The target was a bacterial EthD domain-containing protein, or possibly one domain of it. Its site combined a charged helical stretch with neighbouring loops bearing both greasy and polar side chains. The binder was a nanobody, numbered here sequentially along its chain, as is the target. All structures were computed, and every change in binding was a model's prediction, never a measurement.

Target sequence: MARFQIVVFTKAVDGRREELASWYDNQHIPDHLRVPGFVSGARHTVHKLDGPPQSPEWDFMAVYELEAEDPMTVIEEARRRLGTDDMPLSPALDMSLTLSVVATPVFSA

Starting binder: DVQLQESGGGLVQAGGSLRLSCAASGSISSILVLGWWRQAPGKEREFVARILSYGMTYLADSVKGRFTISIDSAENTLALQMNRLKPEDTAVYYCFAQNDDKYWGQGTQVTVSS

Predicted structure:
């Protein structure tokens, strides 16, 4: 079993931040947890601490903890569901500012 | 309501290529989910490809590496580039769009001869 995280930074369409938060909490995170290999998910509010002035400002960070023998199988299944009735998108999401990364833990203190 | 109209179908020899297009009423860039499905005679309609707003794509395993889905914002069209076509790709191809509601085109026939 490998352990890894998927981290997603998102921004709401102007004026729809609460709608996006509700979709995350009541729909999107639960949908991901139904994918085999997703162990937990959490949504954070975020604000840029430092960075170039033109770097994105996101509203939320979702962190998913994953456990699987083949991480790519878990990721591919989540991608298969995304945008279907099993994992619907919200019109409150500005996908043009979405950033997704896969993180593999290699050190902790 | 979104109205969708497919074009570009036809008869092609195995190993050949076709490019399907789908024109949408209103701005295609405002649609959350766009895609292509197909239906062969006597079979259920099956998923081919999906593109989410701003570019993320997913293709069915049976067409990965052969088909590409894209949006042409200047032409306001969804496209499906189909390469290395096989007789098994023979079907009516449907354009699909979804925000809250789902919308389907009328379909275009693709026939791949051996």
């Amino acid at each position: 079993m490998a352990r890894f995280q998927i981290v997603v930074f998102t921004k709401a369409v102007d004026g729809r931040r609460e709608e996006l938060a509700s979709w995350y909490d009541n729909q999107h995170i639960p949908d991901h947890l139904r994918v085999p290999g997703f162990v937990s998910g959490a949504r954070h509010t975020v604000h840029k601490l430092d960075g170039p002035p033109q770097s994105p400002e996101w509203d939320f960070m979702a962190v998913y903890e994953l456990e699987a023998e083949d991480p790519m199988t878990v990721i591919e299944e989540a991608r298969r569901r995304l945008g279907t009735d099993d994992m619907p998108l919200s019109p409150a999401l500005d996908m043009s500012l979405t950033l997704s990364v896969v993180a593999t833990p290699v050190f902790s203190a | 309501d979104v109205q969708l109209q497919e074009s570009g179908g036809g008869l092609v020899q195995a190993g050949g290529s076709l490019r399907l297009s789908c024109a949408a009423s209103g701005s295609i860039s405002s649609i959350l989910v766009l895609g292509w499905w197909r239906q062969a005679p006597g079979k259920e309609r099956e998923f081919v490809a999906r593109i989410l707003s701003y570019g993320m794509t997913y293709l069915a395993d049976s067409v990965k590496g052969r088909f590409t889905i894209s949006i042409d914002s200047a032409e306001n069209t969804l496209a499906l580039q189909m390469n290395r076509l096989k007789p098994e790709d023979t079907a009516v191809y449907y354009c699909f769009a979804q925000n809250d509601d789902k919308y389907w085109g009328q379909g275009t026939q693709v026939t791949v001869s051996s």

In the starting design, the binder's CDR2 loop lay against target residues from Glu76 to Ser96, while CDR1 touched Pro91. Binder Lys64 in the framework and Lys102 in CDR3 formed salt bridges with target Glu76 and Asp85, respectively. This design served as the initial running best.

## Design 1: Leu32Val and Tyr58Pro

Binder Leu32 in CDR1 had packed on target Pro91, and Tyr58 in CDR2 on the helix at Glu76, Arg79 and Arg80. Together, Leu32Val and Tyr58Pro were predicted to disfavor binding strongly. No reliable pose emerged. Valine shortens the reach, while proline removes the aromatic ring and constrains the backbone, so either could have been responsible.

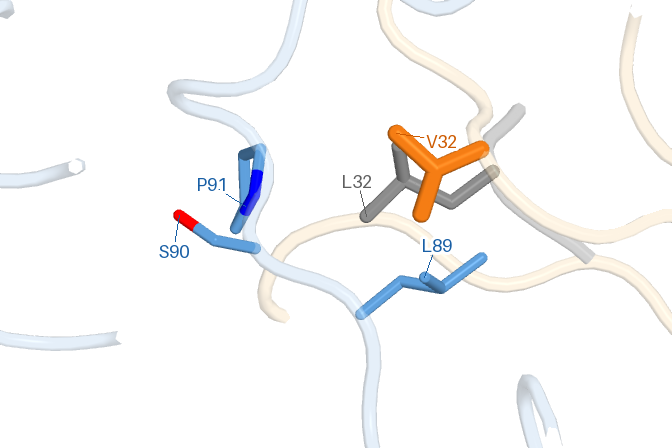
Leu32Val beside target Leu89, Ser90 and Pro91, with the old side chain gray, the new one orange and target residues blue. These views use one predicted model apiece and draw its polar contacts as dashes; the text counts only contacts that most of the models share.

## Design 2: Ser53Val and Gln98Ala

Binder Ser53 in CDR2 had only grazed target Met95, and Gln98 in CDR3 had brushed Gly83 and Asp85. Carrying Ser53Val and Gln98Ala, the binder fell far short of the running best in predicted binding. It could not be placed with confidence. Such faint contacts hardly explained the loss, though a branched valine might have strained the loop.

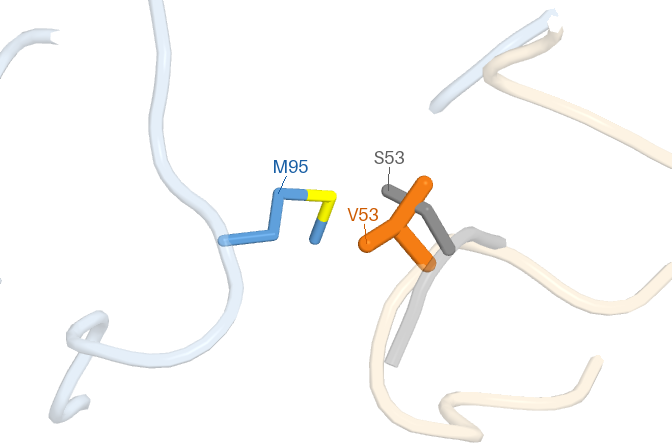
Ser53Val near target Met95, with the variant laid onto the earlier design's pose.

## Design 3: Leu32Phe and Met56Tyr

Binder Leu32 had rested on target Pro91, and Met56 in CDR2 on Arg79 and Leu82. The Leu32Phe and Met56Tyr variant showed much poorer predicted binding. Its position on the target was uncertain. Rigid rings may have fitted badly where flexible aliphatic chains had settled.

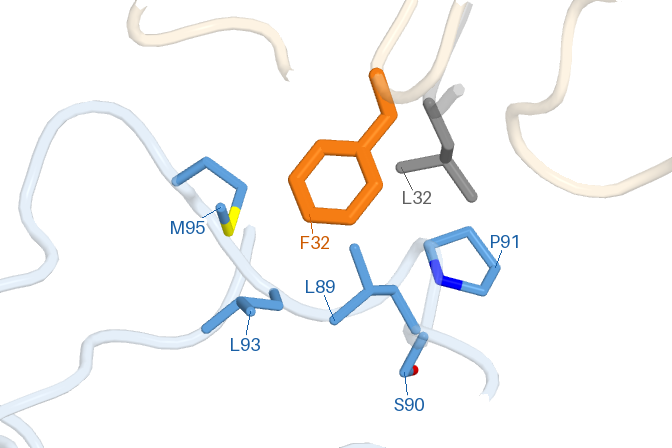
Leu32Phe beside target Leu89, Pro91, Leu93 and Met95.

## Design 4: Tyr54Arg, Thr57Val and Tyr58Val

In the binder's CDR2, Tyr54 had packed on target Met95 and Ser96, Thr57 had made a backbone hydrogen bond to Arg79, and Tyr58 had covered the helix. Tyr54Arg, Thr57Val and Tyr58Val yielded a binder modelled as looser. Arg54 kept the old partners, but Val57 had no steady contact and Val58 merely grazed Arg79. The weakened hold on the helix was the likeliest cause.

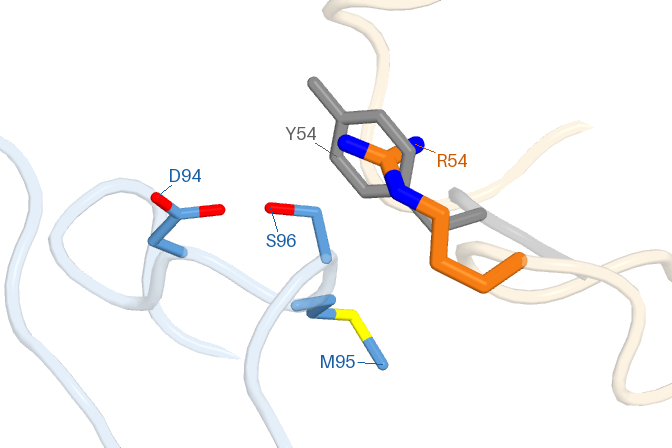
Tyr54Arg beside target Asp94, Met95 and Ser96.

## Design 5: Thr57Leu and Lys102Gln

Binder Thr57 had supplied the backbone hydrogen bond to target Arg79, and Lys102 the salt bridge to Asp85. Thr57Leu with Lys102Gln sharply decreased the computed affinity. No convincing complex formed. Neutral glutamine cannot make a salt bridge, and leucine may have shifted the backbone, but their effects were not separated.

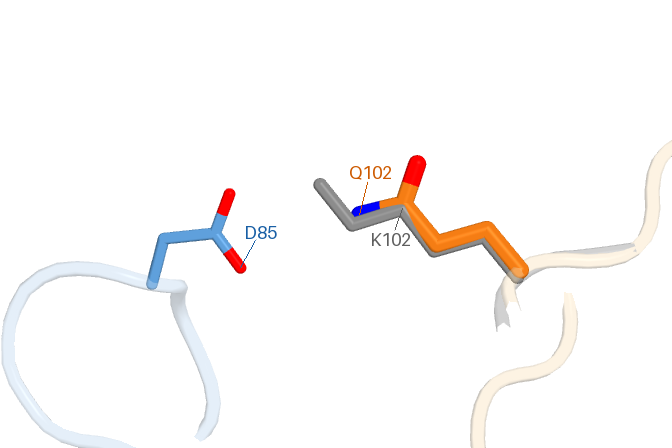
Lys102Gln near target Asp85, with the variant laid onto the earlier design's pose.

## Design 6: Leu32Arg, Leu52Met and Tyr58Asn

Binder Leu32 had touched target Pro91, Leu52 in CDR2 had packed among Leu82, Leu89 and Met95, and Tyr58 had lain along the helix. If tested, Leu32Arg, Leu52Met and Tyr58Asn together would be expected to come out far behind the running best. The pose was unresolved. A charge beside a nonpolar patch and the loss of a broad ring were both plausible costs.

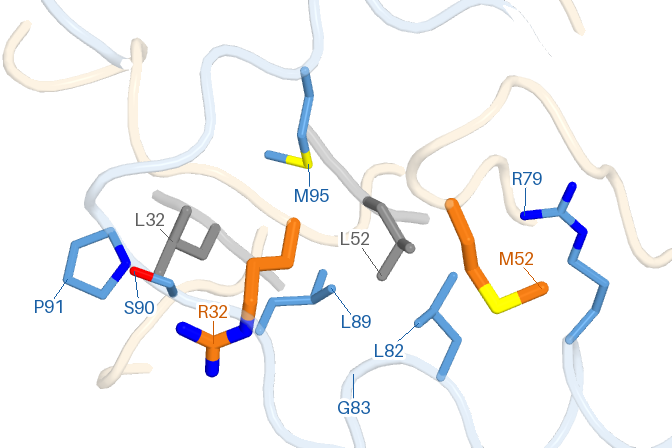
Leu32Arg and Leu52Met among target Leu82, Leu89, Pro91 and Met95.

## Design 7: Arg50His and Leu52Ile

Binder Arg50 in CDR2 had hydrogen-bonded to the backbone of target Arg80 and Leu82 and packed on Gly83, while Leu52 sat in the greasy patch nearby. Arg50His and Leu52Ile were computed to disfavor binding heavily. The binder found no dependable placement. Histidine probably lacked arginine's reach to the backbone carbonyls, although isoleucine's different branching could also have hurt.

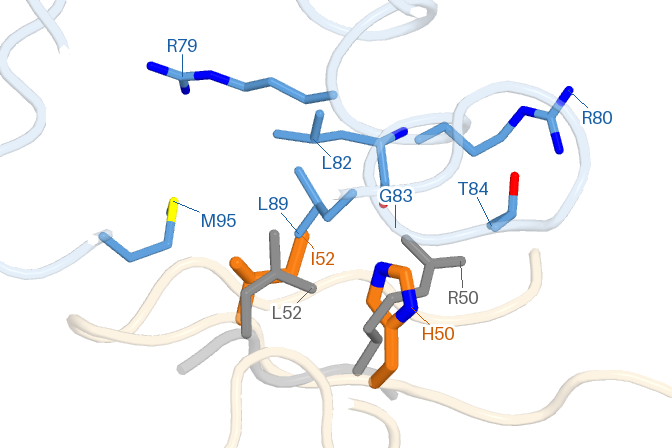
Arg50His and Leu52Ile beside target Arg80, Leu82, Gly83, Leu89 and Met95.

## Design 8: Tyr54Asn and Tyr58Trp

Binder Tyr54 had lain on target Met95 and Ser96, and Tyr58 on Glu76, Arg79 and Arg80. With Tyr54Asn and Tyr58Trp, the binder outperformed the running best in predicted binding, and both edits were carried forward. Asn54 packed on Met95 and Trp58 on Arg80, while binder Asp100 gained contact with Pro91. Tryptophan's broad face suits an arginine side chain, and the smaller asparagine may have let the loop settle, but neither edit could claim the gain alone.

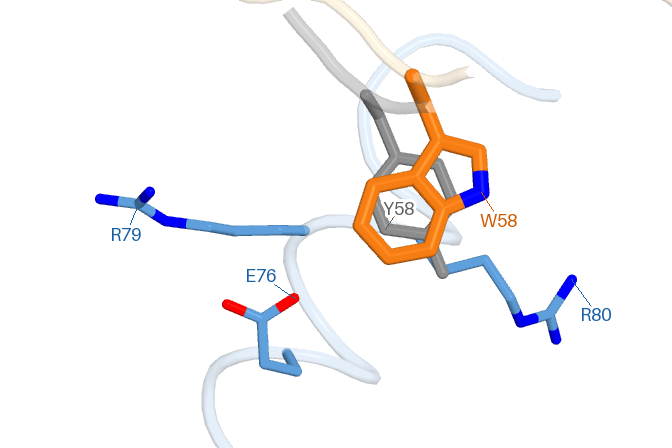
Tyr58Trp against target Glu76, Arg79 and Arg80.

## Design 9: Ile31Met and Ser53Gly

Binder Ile31 in CDR1 had made no steady contact, and Ser53 had just reached target Met95. The Ile31Met and Ser53Gly variant showed essentially unchanged predicted binding and was not kept. Met31 stayed clear of the target, and Gly53 lightly touched Met95 and Ser96. Both positions appeared to tolerate these edits.

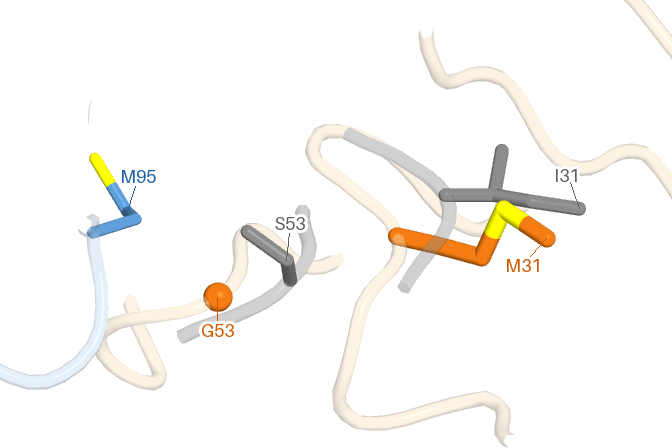
Ser53Gly and Ile31Met, shown with target Met95.

## Design 10: Ser30Arg, Val33Met and Asn99Arg

In the binder's CDR1, Ser30 had lacked a steady partner and Val33 had packed on target Gly83, while Asn99 in CDR3 had grazed Leu89. Ser30Arg, Val33Met and Asn99Arg gave a binder predicted to be much looser. Arg30 reached target Val13, Met33 stayed on Gly83 and Arg99 brushed Pro91. Binder Arg50 gained a hydrogen bond to the Arg79 backbone, but Leu52 left Leu89. These exchanges did not clearly account for so large a drop.

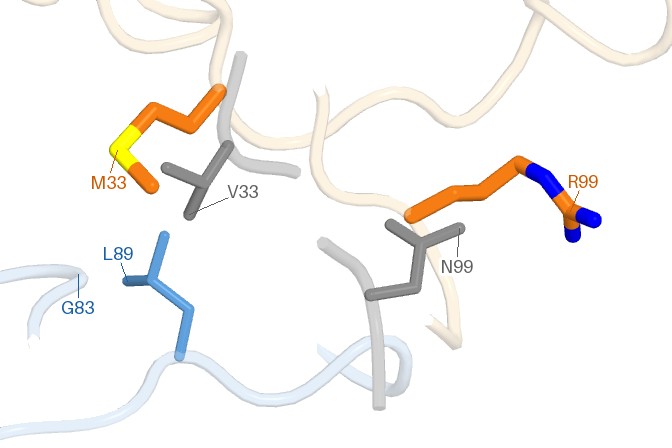
Val33Met and Asn99Arg near target Gly83 and Leu89.

## Design 11: Val33Met and Asp101Gly

Binder Val33 had sat on target Gly83, and Asp101 in CDR3 had made no lasting contact. Val33Met with Asp101Gly greatly lowered the modelled affinity. Met33 packed on Gly83 and Leu89, Gly101 remained free, and binder Asp100 formed a salt bridge with target Arg16. However, binder Arg50 lost its bond to the Arg80 backbone, Leu52 lost Leu89 and Met56 lost Leu82. In this setting, the longer methionine may have displaced CDR2.

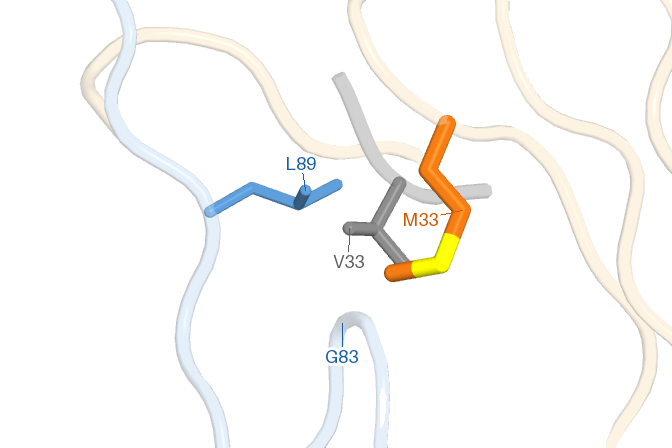
Val33Met beside target Gly83 and Leu89.

## Design 12: Ser30Arg and Val33Met

Binder Ser30 had been without a steady contact, and Val33 had touched target Gly83. In a test, Ser30Arg with Val33Met would be expected to trail the running best. Met33 kept Gly83, and Arg30 packed on target Val13 but came close to the like charge of Arg16, a possible source of repulsion. Binder Arg50 gained the Arg79 backbone and Asp100 paired with Arg16, whereas Leu52 and Met56 lost Leu89 and Leu82, respectively. The deficit was smaller than in design 10, suggesting that Asn99Arg had added a cost there.

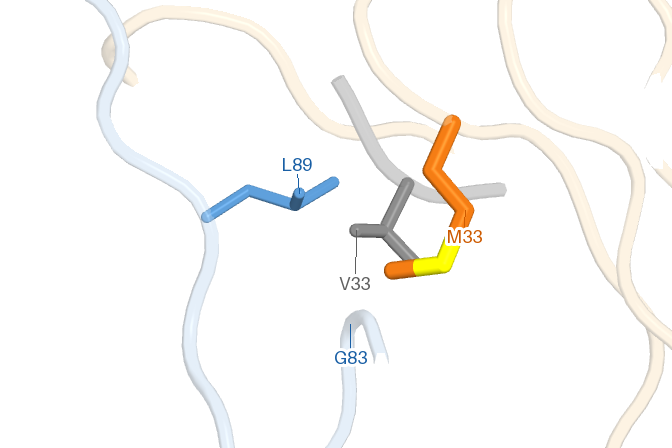
Val33Met near target Gly83 and Leu89.

## Design 13: Leu32Ile, Arg50Gly and Asp100Asn

In the running best, binder Leu32 had packed on target Leu89, Ser90 and Pro91, Arg50 had bonded to the Arg80 backbone, and Asp100 had touched Pro91. Leu32Ile, Arg50Gly and Asp100Asn were predicted to disfavor binding severely. No trustworthy pose remained. Removing the arginine side chain was the most drastic edit and a likely cause, though it was not isolated.

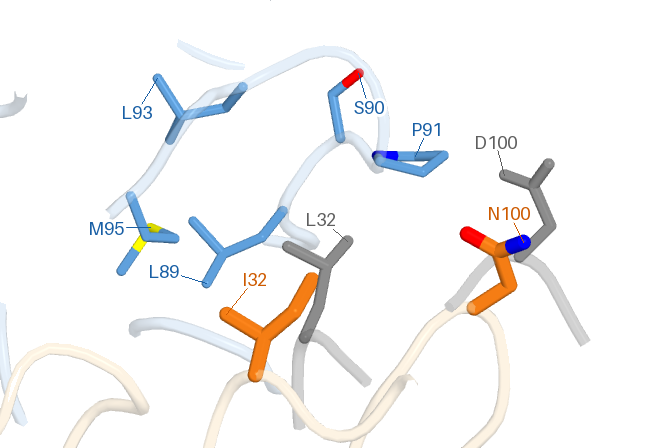
Leu32Ile and Asp100Asn near target Leu89, Ser90 and Pro91.

## Design 14: Ser53Gly and Asp101Gly

Binder Ser53 had skimmed target Met95, and Asp101 had held no steady partner. Bearing Ser53Gly and Asp101Gly, the binder surpassed the running best in computed binding, and both edits were retained. Gly53 brushed Met95 and Ser96, Gly101 stayed off the target, and binder Asp100 gained the salt bridge with Arg16. Glycine's backbone freedom may have helped both loops adjust. Each edit had appeared earlier without a gain, so the benefit seemed to depend on context.

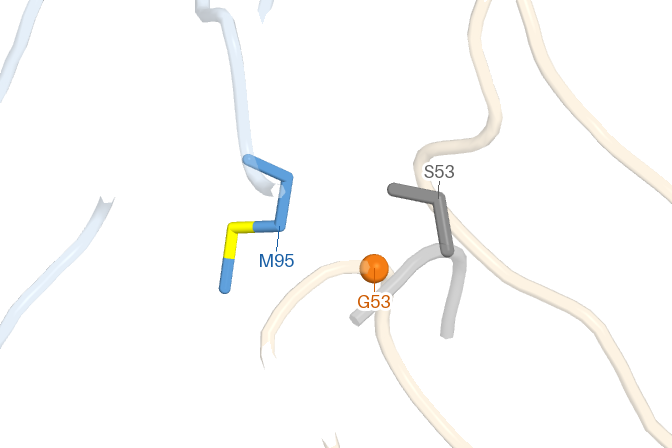
Ser53Gly beside target Met95.

## Design 15: Arg50Leu and Asn54Leu

Binder Arg50 had bonded to the backbone of target Arg80. Asn54 by now packed on Met95 and Thr98 and hydrogen-bonded to the backbone of each, using its own backbone for Met95. The Arg50Leu and Asn54Leu variant showed far poorer predicted binding. It had no well-supported pose. Leucine's side chain cannot form hydrogen bonds, so polar anchors were probably lost on both sides of the greasy patch.

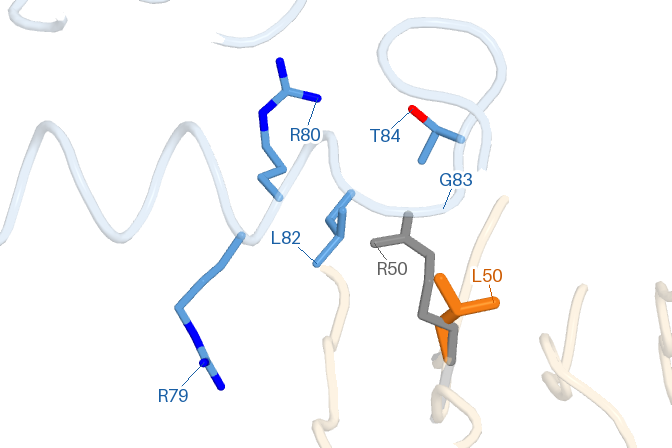
Arg50Leu near target Arg79, Arg80, Leu82 and Gly83, with the variant laid onto the earlier design's pose.

## Design 16: Met56Phe, Trp58Phe and Asp100Glu

Binder Met56 had packed on target Arg79 and Leu82, Trp58 had spanned Glu76, Arg79 and Arg80, and Asp100 had paired with Arg16. Met56Phe, Trp58Phe and Asp100Glu produced a binder computed to be much looser. Phe56 retained only Arg79 and Phe58 only Arg80, while Glu100 kept the salt bridge and touched Pro91. Thinner packing on the helix seemed the more likely explanation.

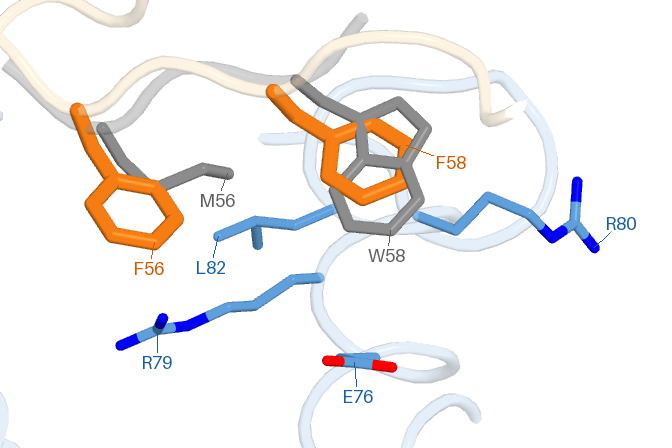
Trp58Phe and Met56Phe against target Glu76, Arg79, Arg80 and Leu82.

## Design 17: Gly53Ser and Trp58Tyr

Binder Gly53 had lightly met target Met95 and Ser96, and Trp58 had covered Glu76, Arg79 and Arg80. Gly53Ser and Trp58Tyr, both returns to starting residues, markedly decreased the predicted affinity. Ser53 grazed only Met95, and Tyr58 packed only on Arg80. Tyrosine had spanned the helix in the starting design, so its narrower contact here may have reflected the surrounding loop as much as ring size.

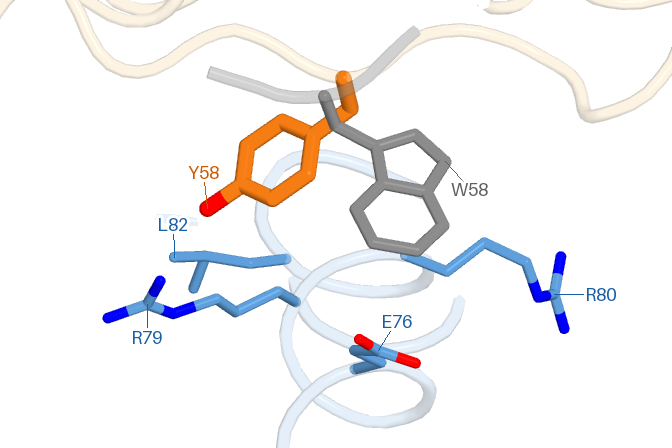
Trp58Tyr against target Glu76, Arg79, Arg80 and Leu82.

## Design 18: Ser30Leu, Val33Met and Asn99Arg

Binder Ser30 had made no steady contact, Val33 had grazed target Gly83 and Leu89, and Asn99 had brushed Pro91. If tested, Ser30Leu, Val33Met and Asn99Arg together would be expected to finish ahead of the running best, and all were kept. Leu30 packed on target Val13 and Asp94, Met33 packed on Gly83, and Arg99 barely reached Pro91. Binder Arg50 gained the Arg79 backbone, while Leu52 lost Leu89. Leucine plausibly suited Val13 without repelling Arg16, but this design also differed from design 10 by its glycines at 53 and 101, so position 30 could not take sole credit.

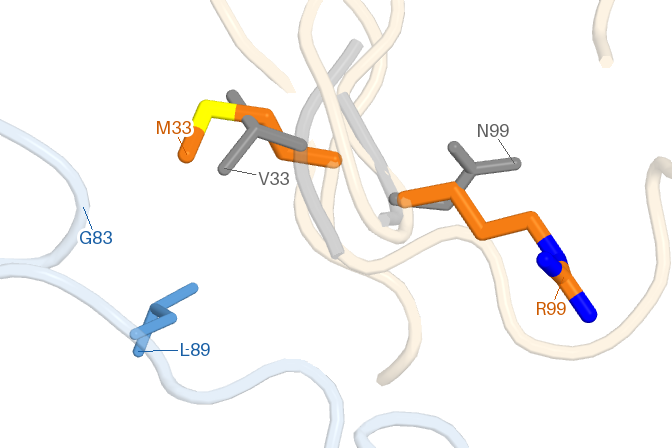
Val33Met and Asn99Arg beside target Gly83 and Leu89.

## What the predictions favored

Design 18 was the best overall, with a confidently modelled interface and far better predicted binding than the start. It carried Ser30Leu, Val33Met, Ser53Gly, Tyr54Asn, Tyr58Trp, Asn99Arg and Asp101Gly.

Final binder: DVQLQESGGGLVQAGGSLRLSCAASGSISLILMLGWWRQAPGKEREFVARILGNGMTWLADSVKGRFTISIDSAENTLALQMNRLKPEDTAVYYCFAQRDGKYWGQGTQVTVSS

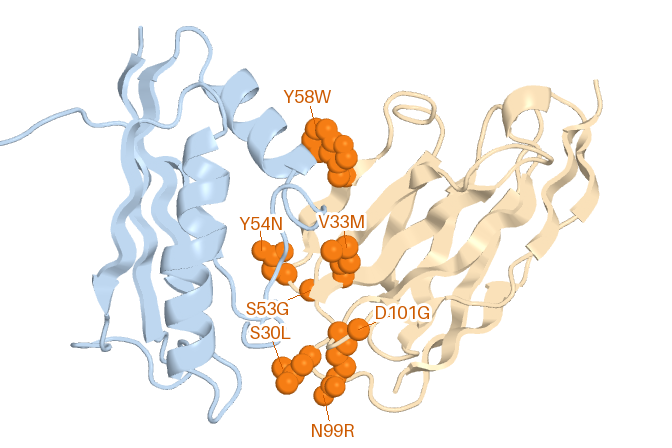
The whole final complex, with the target pale blue, the binder pale orange and side chains that differ from the start as orange spheres.

The predictions favored a binder that combined aliphatic packing with hydrogen bonds to the target's backbone. In CDR2, this meant arginine at 50 to reach the backbone of target Arg79, Arg80 and Leu82, and asparagine at 54 to engage Met95 and Thr98. Leucine at 52 packed on Leu82 and Met95, flexible methionine at 56 on Arg79 and Leu82, and broad tryptophan at 58 across the helix. In CDR1, leucines at 30 and 32 covered Val13 and Asp94, and Leu89, Ser90 and Leu93, respectively. An acid at binder position 100 met target Arg16, and glycines at 53 and 101 were favored together.

The predictions disfavored designs that replaced binder Arg50, Leu32 or Leu52, put a ring at 56, used anything smaller than tyrosine at 58, or placed a positive charge at 30. Methionine at 33 and arginine at 99 were favored only alongside Leu30 and the glycines. Because edits always came in groups, these preferences applied most securely to the combinations in which they appeared.